Biochemist: This site on a PBP domain-containing protein from Ectothiorhodospira mixes nonpolar side chains with arginines, so a binder must cover greasy surface while accommodating positive charge.

The target is: MEGNDRFFRELKAAGRACLLLATLFVAPSVNAAPPPVVIAHESLPDNAITLPMLRAIFSMRLQSLQGERLTVFVLDSRHPDHEAFSKEVLGVFPYQLQNAWNRVIFSGTGRGPVTVESSQEMLRRVSQTPGGVGYVTGPVDHPGVRVISMEAGR

The starting nanobody is: EVQLVESGGGLVQPGGSLRLSCAASGFTLSSSDEIGWVRRAPGKGEELVAYILVRDGVTDYADSVKGRFTISADISKNTAYLQMNSLRVEDTAVYYCAKYSDPRDAEYAHWGQGTLVTVSS

Structure prediction before any mutation:
Amino acid sequence: MEGNDRFFRELKAAGRACLLLATLFVAPSVNAAPPPVVIAHESLPDNAITLPMLRAIFSMRLQSLQGERLTVFVLDSRHPDHEAFSKEVLGVFPYQLQNAWNRVIFSGTGRGPVTVESSQEMLRRVSQTPGGVGYVTGPVDHPGVRVISMEAGR
Amino acid sequence: EVQLVESGGGLVQPGGSLRLSCAASGFTLSSSDEIGWVRRAPGKGEELVAYILVRDGVTDYADSVKGRFTISADISKNTAYLQMNSLRVEDTAVYYCAKYSDPRDAEYAHWGQGTLVTVSS
Repeated sequence: MEGNDRFFRELKAAGRACLLLATLFVAPSVNAAPPPVVIAHESLPDNAITLPMLRAIFSMRLQSLQGERLTVFVLDSRHPDHEAFSKEVLGVFPYQLQNAWNRVIFSGTGRGPVTVESSQEMLRRVSQTPGGVGYVTGPVDHPGVRVISMEAGR
Repeated sequence: EVQLVESGGGLVQPGGSLRLSCAASGFTLSSSDEIGWVRRAPGKGEELVAYILVRDGVTDYADSVKGRFTISADISKNTAYLQMNSLRVEDTAVYYCAKYSDPRDAEYAHWGQGTLVTVSS
């Protein structure tokens, strides 16, 4: 009679510690999928990039960096990793990026980003393309690819 | 109402110079703003010729104008500029100013009405 109520209360008290969907939890939604990281071809400088610069790069407004022409790779706009990158790293909705790309493509001022089908393809294409820039959610373990540092608070 | 007003266009000979202005009204330019100059030449598409990220001072230029054009912003005058030197006939176009803002804003980009630059002898 009382065991169920006490069990649920202890479960809630340990909730930050454990459970949910859940079950899962070892923590939920909050267990920590880290945000995606920005990756680049190893030929690009390993300098910190500010968030406004990153937005300009992925919206196709900034097309070279320190003399290196950029090639931007993205996943499909409906891909969960693209959504996570857009929202959690760039601070934009996917449709805002798509609108920026459409303006560049439709106006003829440049090309949109190159769409790849998976994180594995992202890593491969970035590693093979001088000036290549992209993102992945998982750990980066690919020769020829560098993680780009972000400066905090910018 | 957010508005951008381009000015400074006109007729100039090859090798001449012009300075375009982009005056902001209905909002104040801030260090977080991004400004671009886009041109549309007769028979051609639009080309982003110059870009500035105001806070960082990072600029980029189209290859066609690199070394000849300089973009700048003066927050105290609420104005961005495009200095165009060594002008060529192929620089003839309508020049538009564009502002990009924090993506949390409902309007991510704003465009002016343009100013005509004609380069001919």

Structural biologist: All structures and binding outcomes here are computed, not measured. Numbering runs sequentially along each chain, without an antibody scheme. Each variant is made from, and compared with, the best design so far, called the reference.

Biochemist: What does E34D/L53E/V58L do?

Structural biologist: It comes out far behind in the prediction. In the reference, binder E34 in CDR1 forms a salt bridge with target R61. In CDR2, L53 rests on target P52 and M53, and V58 on M53 and L62. The variant has no reliable placement. Shortening the acid or putting charge against nonpolar surface could hurt, but their effects cannot be separated.

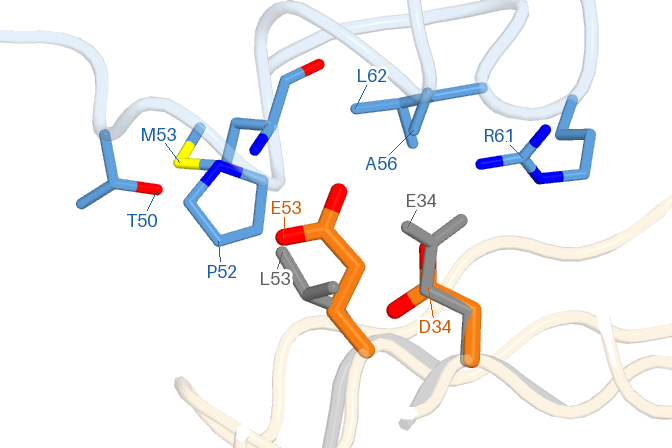
L53E and E34D are overlaid on the reference pose near target P52, M53 and R61, with old side chains gray, new ones orange and target residues blue. Only one of the repeated predictions is pictured each time, with dashes for its possible hydrogen bonds; the text goes by what most predictions agree on, which may be fewer bonds.

Biochemist: And L53F alone?

Structural biologist: The modelled interaction gets weaker. Leucine's fit against target P52 and M53 gives way to an uncertain binding position. Phenylalanine is also hydrophobic, so size or shape probably matters here.

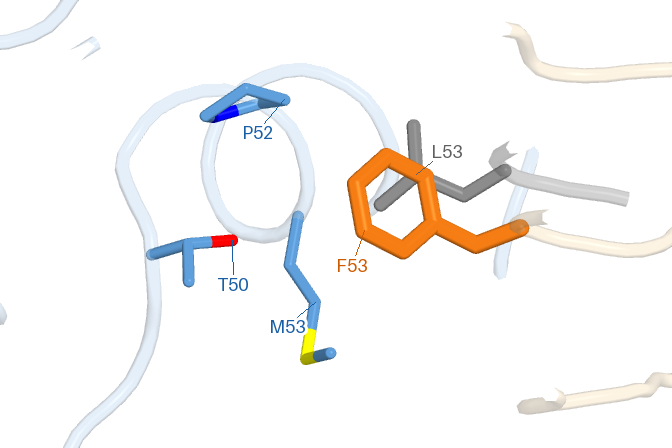
L53F is shown beside target T50, P52 and M53.

Biochemist: What about Y51S in CDR2?

Structural biologist: Predicted binding is much weaker. The tyrosine lies against target A56, R61 and L62, and with serine the nanobody docks unreliably. A small polar group presumably cannot cover that patch.

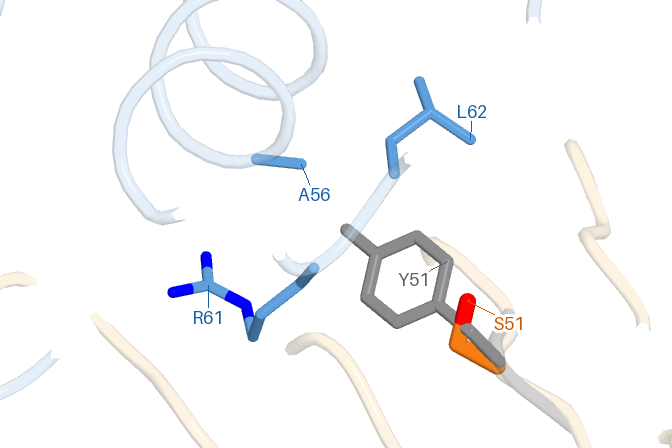
Y51S is superimposed on the reference pose beside target A56, R61 and L62.

Biochemist: How does Y100G in CDR3 fare?

Structural biologist: It comes out about level in the prediction, so the reference stays. Glycine gives up the ring's contact with target R61, while binder framework residue E46 gains a backbone hydrogen bond to target S107. The ring appears dispensable here.

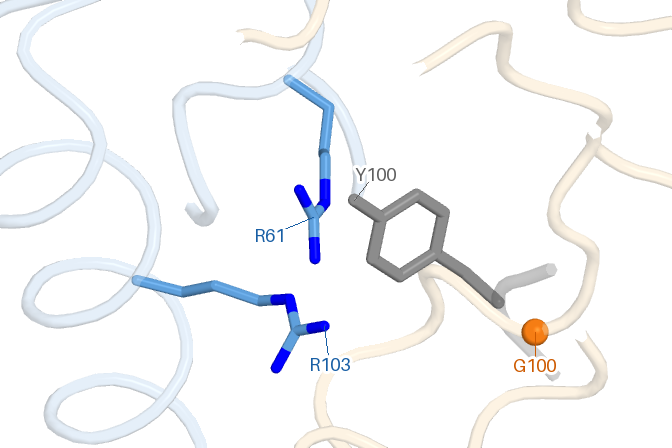
Y100G appears with target R61 and R103.

Biochemist: What happens with D56F in CDR2?

Structural biologist: It falls behind in the prediction. The aspartate touches target T50 and hydrogen-bonds to it. A phenyl ring cannot make that bond, though the variant's placement is too uncertain to establish the cause.

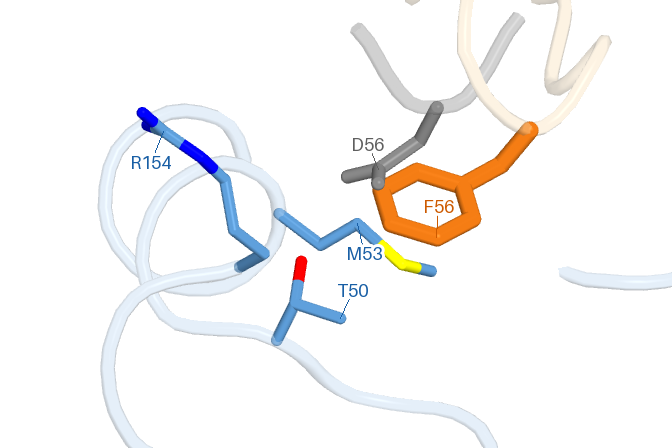
D56F is drawn with target T50, M53 and R154.

Biochemist: And Y51L?

Structural biologist: The modelled interaction gets much stronger, and this becomes the reference. Leucine keeps tyrosine's contacts with target R61 and L62 but leaves A56, and the nanobody shifts. Binder D33 now meets target P52, binder E34 lies against R61, and binder E46 gains a backbone hydrogen bond to S107, while binder V58 leaves L62. Given the serine result, the patch seems to need nonpolar cover, with leucine allowing better seating than tyrosine.

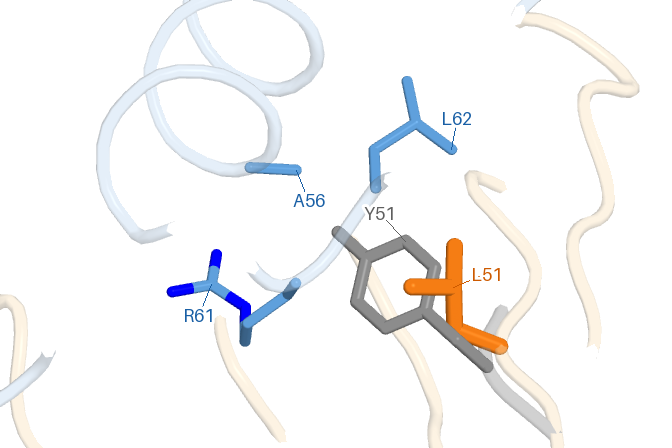
Y51L is shown against target A56, R61 and L62.

Biochemist: What does D56N do on that background?

Structural biologist: It drops far behind in the prediction. The aspartate hydrogen-bonds to target T50 and touches T50 and M53, but sits near the negative target E151. Although a neutral amide might be expected to ease that repulsion, no dependable complex emerges. The contacts don't explain so large a loss.

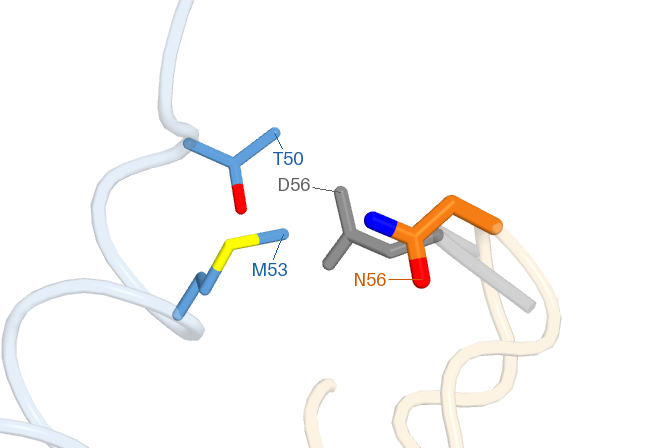
D56N is overlaid on the reference pose near target T50 and M53.

Biochemist: How about A106I in CDR3?

Structural biologist: Predicted binding is essentially unchanged, and alanine stays. Isoleucine retains the contacts with target Q96 and L97, reaches target R55 and adds a backbone hydrogen bond to R61. Binder R104 loses its backbone bond to target Q96, perhaps offsetting those gains.

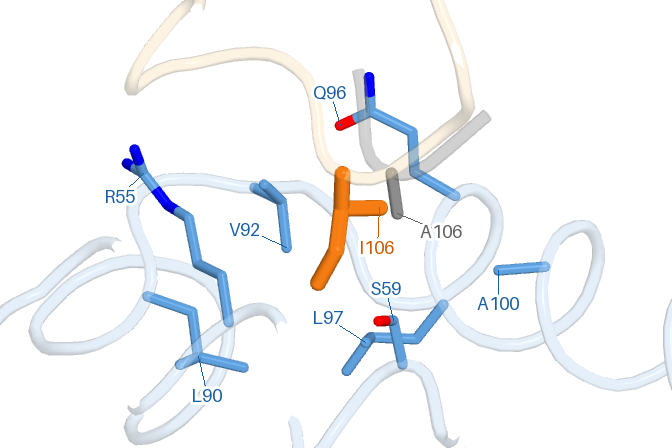
A106I appears among target R55, Q96, L97 and their neighbours.

Biochemist: And P103D, in the same loop?

Structural biologist: It comes out ahead in the prediction and is carried forward with Y51L. Proline only grazes target R55, L90, G91 and V92. Aspartate makes no lasting contact, and binder E34 loses its packing against target R61, so direct contacts don't explain the gain. A freer backbone or negative charge near an arginine-rich surface might contribute.

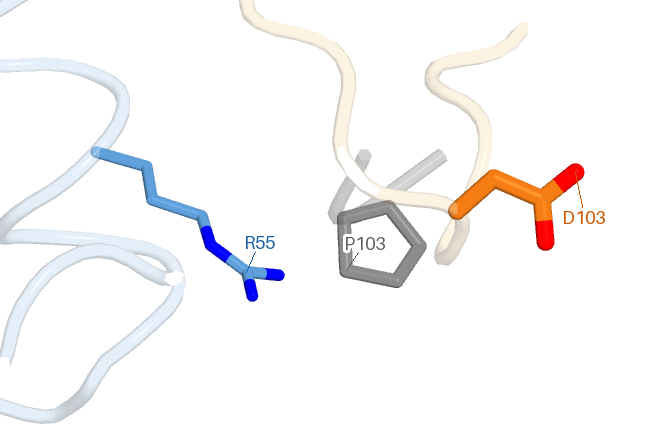
P103D is drawn with target R55.

Biochemist: What does A106V do now?

Structural biologist: It weakens the modelled interaction. Valine preserves the backbone bond to target R61 and the contact with Q96, but trades target L97 for R55 and V92. Binder D103 gains a backbone bond to target R55, while binder Y108 leaves R61. That loss may matter; bulk alone is a poor explanation, since isoleucine is tolerated on the previous reference.

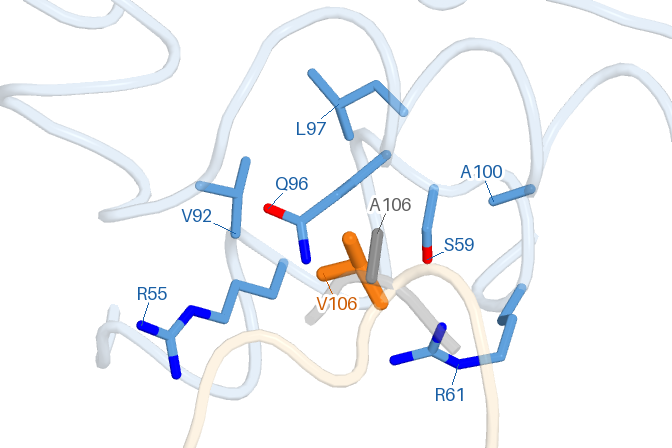
A106V is shown with target R55, R61, V92, Q96 and L97.

Biochemist: What about Y108G in CDR3?

Structural biologist: This variant comes out behind in the prediction. Glycine cannot replace the ring against target R61. Binder A106 also swaps target Q96 and L97 for V92, and binder E107 loses its salt bridge to target R103. The tyrosine may help position this whole stretch.

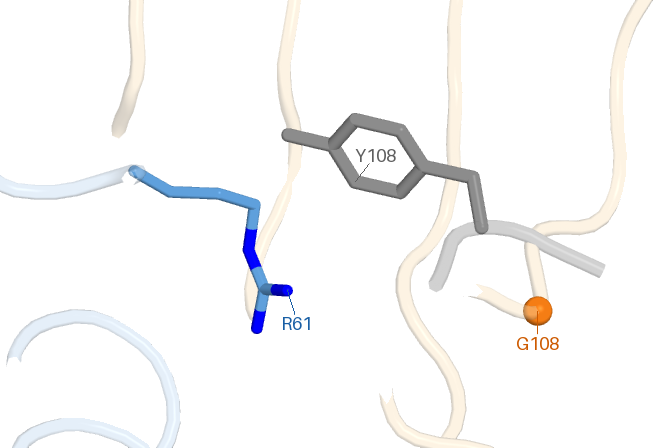
Y108G appears beside target R61.

Biochemist: And L51Y/A106H/E107Y?

Structural biologist: The modelled interaction gets far weaker, with no trustworthy docking arrangement. In the reference, binder L51 covers target R61 and L62, A106 sits against target Q96 and L97, and E107 touches target A100 and pairs with R103. The mutations restore the less favored tyrosine, enlarge a small residue and remove an acid, and any could contribute.

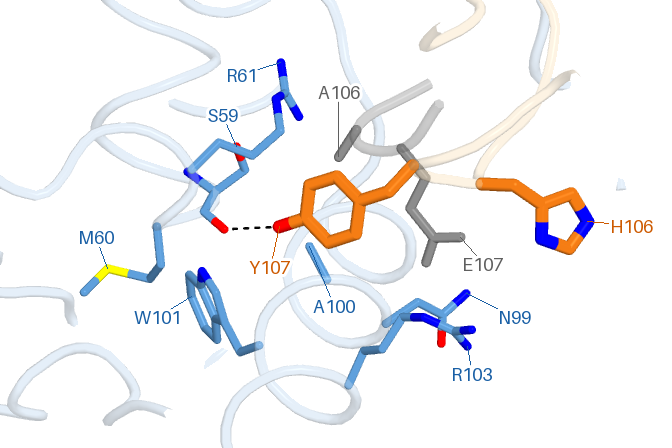
E107Y and A106H are drawn near target R61, N99, A100 and R103.

Biochemist: How does R55Y/R104Y/Y108S compare?

Structural biologist: It lands far behind in the prediction. Binder R55 in CDR2 only brushes target G153 and R154, whereas its replacement lies against T50 and E151 and hydrogen-bonds to E151. Binder Y104 exchanges arginine's backbone bond to target Q96 for contacts with target R55, S59 and V92, including a hydrogen bond to the R55 backbone. However, binder S108 leaves target R61, and packing is lost between binder D56 and target T50, and between binder A106 and target Q96 and L97. The new contacts apparently fail to compensate.

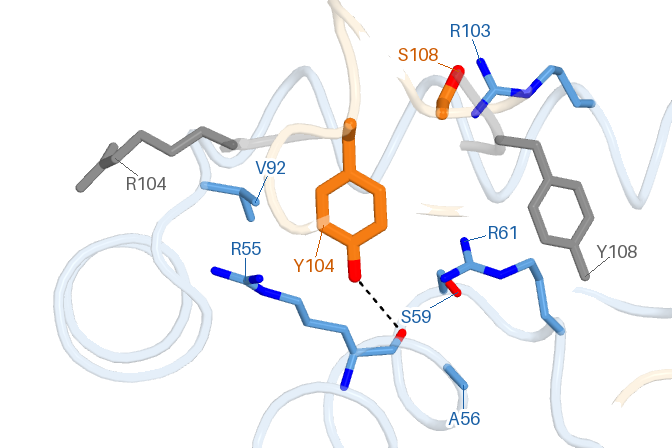
R104Y and Y108S appear near target R55, S59, R61 and V92, with the old binder laid onto the new pose.

Biochemist: What about Y100M/D102N/Y108L, all in CDR3?

Structural biologist: Predicted binding gets weaker. Methionine and leucine both still touch target R61, but binder position 100 loses target R55, as does position 102, whose aspartate only skims it. Binder R104 now sits near that same arginine. Removing an acid while bringing positive charges together is plausibly unfavorable, though no single mutation can be blamed.

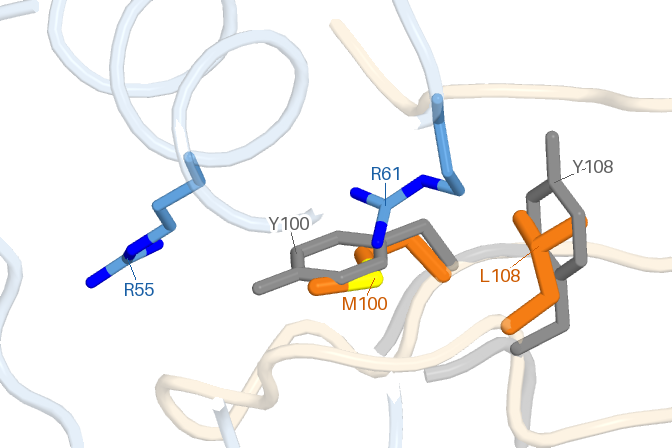
Y100M and Y108L are shown with target R55 and R61.

Biochemist: And D56H?

Structural biologist: The prediction puts it behind the reference. Histidine still touches target T50 and M53 but lacks the hydrogen bond to T50. Binder Y100 gains a hydrogen bond to target R61, and binder D105 a backbone bond to Q96, while binder A106 leaves L97 and binder E107 loses its salt bridge to R103. The cost may therefore extend beyond the mutated site.

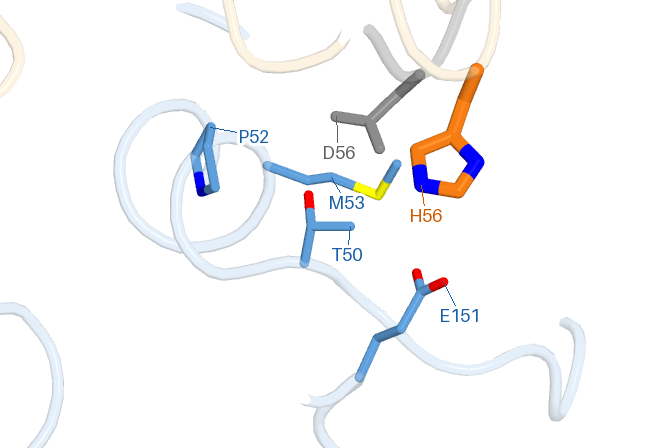
D56H appears with target T50, P52, M53 and E151.

Biochemist: What does I52L/Y100L/D105L do?

Structural biologist: It strengthens the modelled interaction, and all three mutations join the reference. Binder position 52 in CDR2 has no persistent target contact before or after. L100 only grazes target R61, where tyrosine rests on both R55 and R61. L105 lies against target R55, replacing aspartate's glancing contacts with V92 and Q96, and binder E46 gains a backbone bond to target T109. Leucine may suit the arginine's hydrocarbon stem, but the credit belongs to the set.

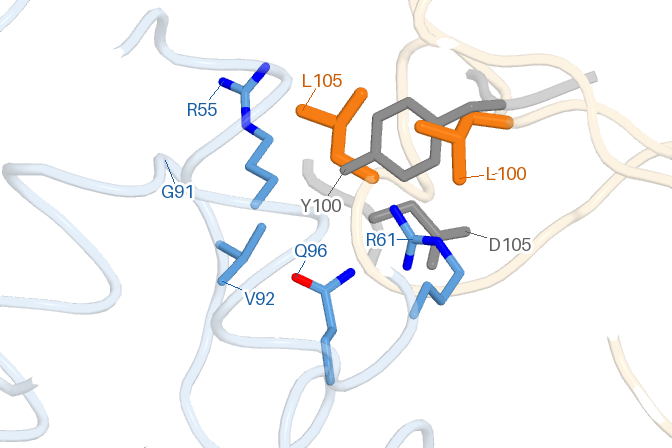
D105L and Y100L are drawn with target R55, R61, V92 and Q96.

Biochemist: How about D56S?

Structural biologist: It roughly ties in the prediction, so aspartate stays. Serine loses the hydrogen bond and packing with target T50 and only brushes M53. Neither that bond nor the charge seems essential on this background, and the contacts leave unclear why serine is tolerated when the other replacements are not.

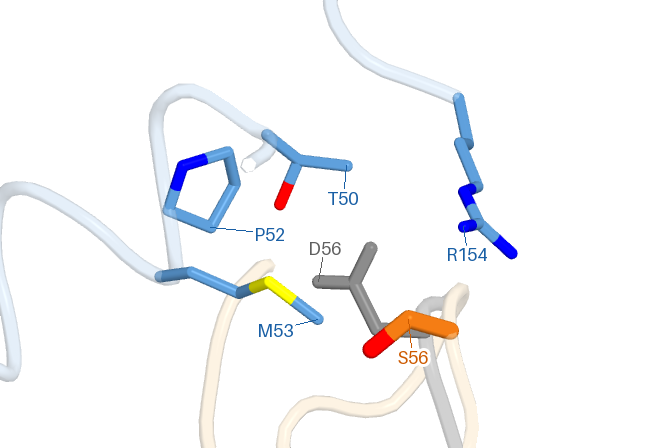
D56S is shown near target T50, P52, M53 and R154.

Biochemist: Which design is best overall?

Structural biologist: Y51L/I52L/Y100L/P103D/D105L, which comes out far ahead of the start in the prediction and has a confidently modelled interface.

Its sequence is: EVQLVESGGGLVQPGGSLRLSCAASGFTLSSSDEIGWVRRAPGKGEELVALLLVRDGVTDYADSVKGRFTISADISKNTAYLQMNSLRVEDTAVYYCAKLSDDRLAEYAHWGQGTLVTVSS

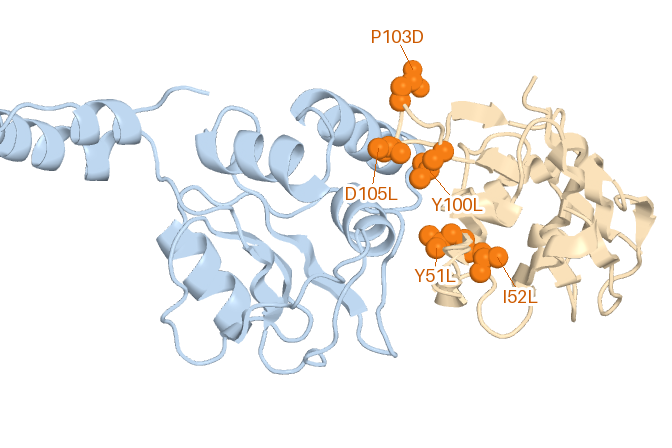
The final complex shows the target in pale blue and the binder in pale orange, with side chains that differ from the start as orange spheres.

Biochemist: So what does this target want from a binder?

Structural biologist: The predictions favor moderately sized nonpolar side chains in CDR2: L51 against target R61 and L62, and L53 and V58 against M53. Target R61 is a hub, also met by binder L48, Y108, the acid of E34 and the backbone of A106. Nearby, binder L105 covers target R55.

They also favor acids facing the other arginines: binder D33 with target R55, binder E46 and E107 with R103, and binder D63 with R69. Binder D60 adds hydrogen bonds to target Q63 and S64. These pairings come from the modelled complex, and none is isolated by a single mutation.

In the binder, the predictions prefer aspartate to proline at 103, support alanine at 106, and accept aspartate or serine at 56, while 100 needs no ring. They argue against serine or tyrosine at 51, phenylalanine at 53, and phenylalanine, asparagine or histidine at 56, and against stripping away the side chain at 108 that covers target R61.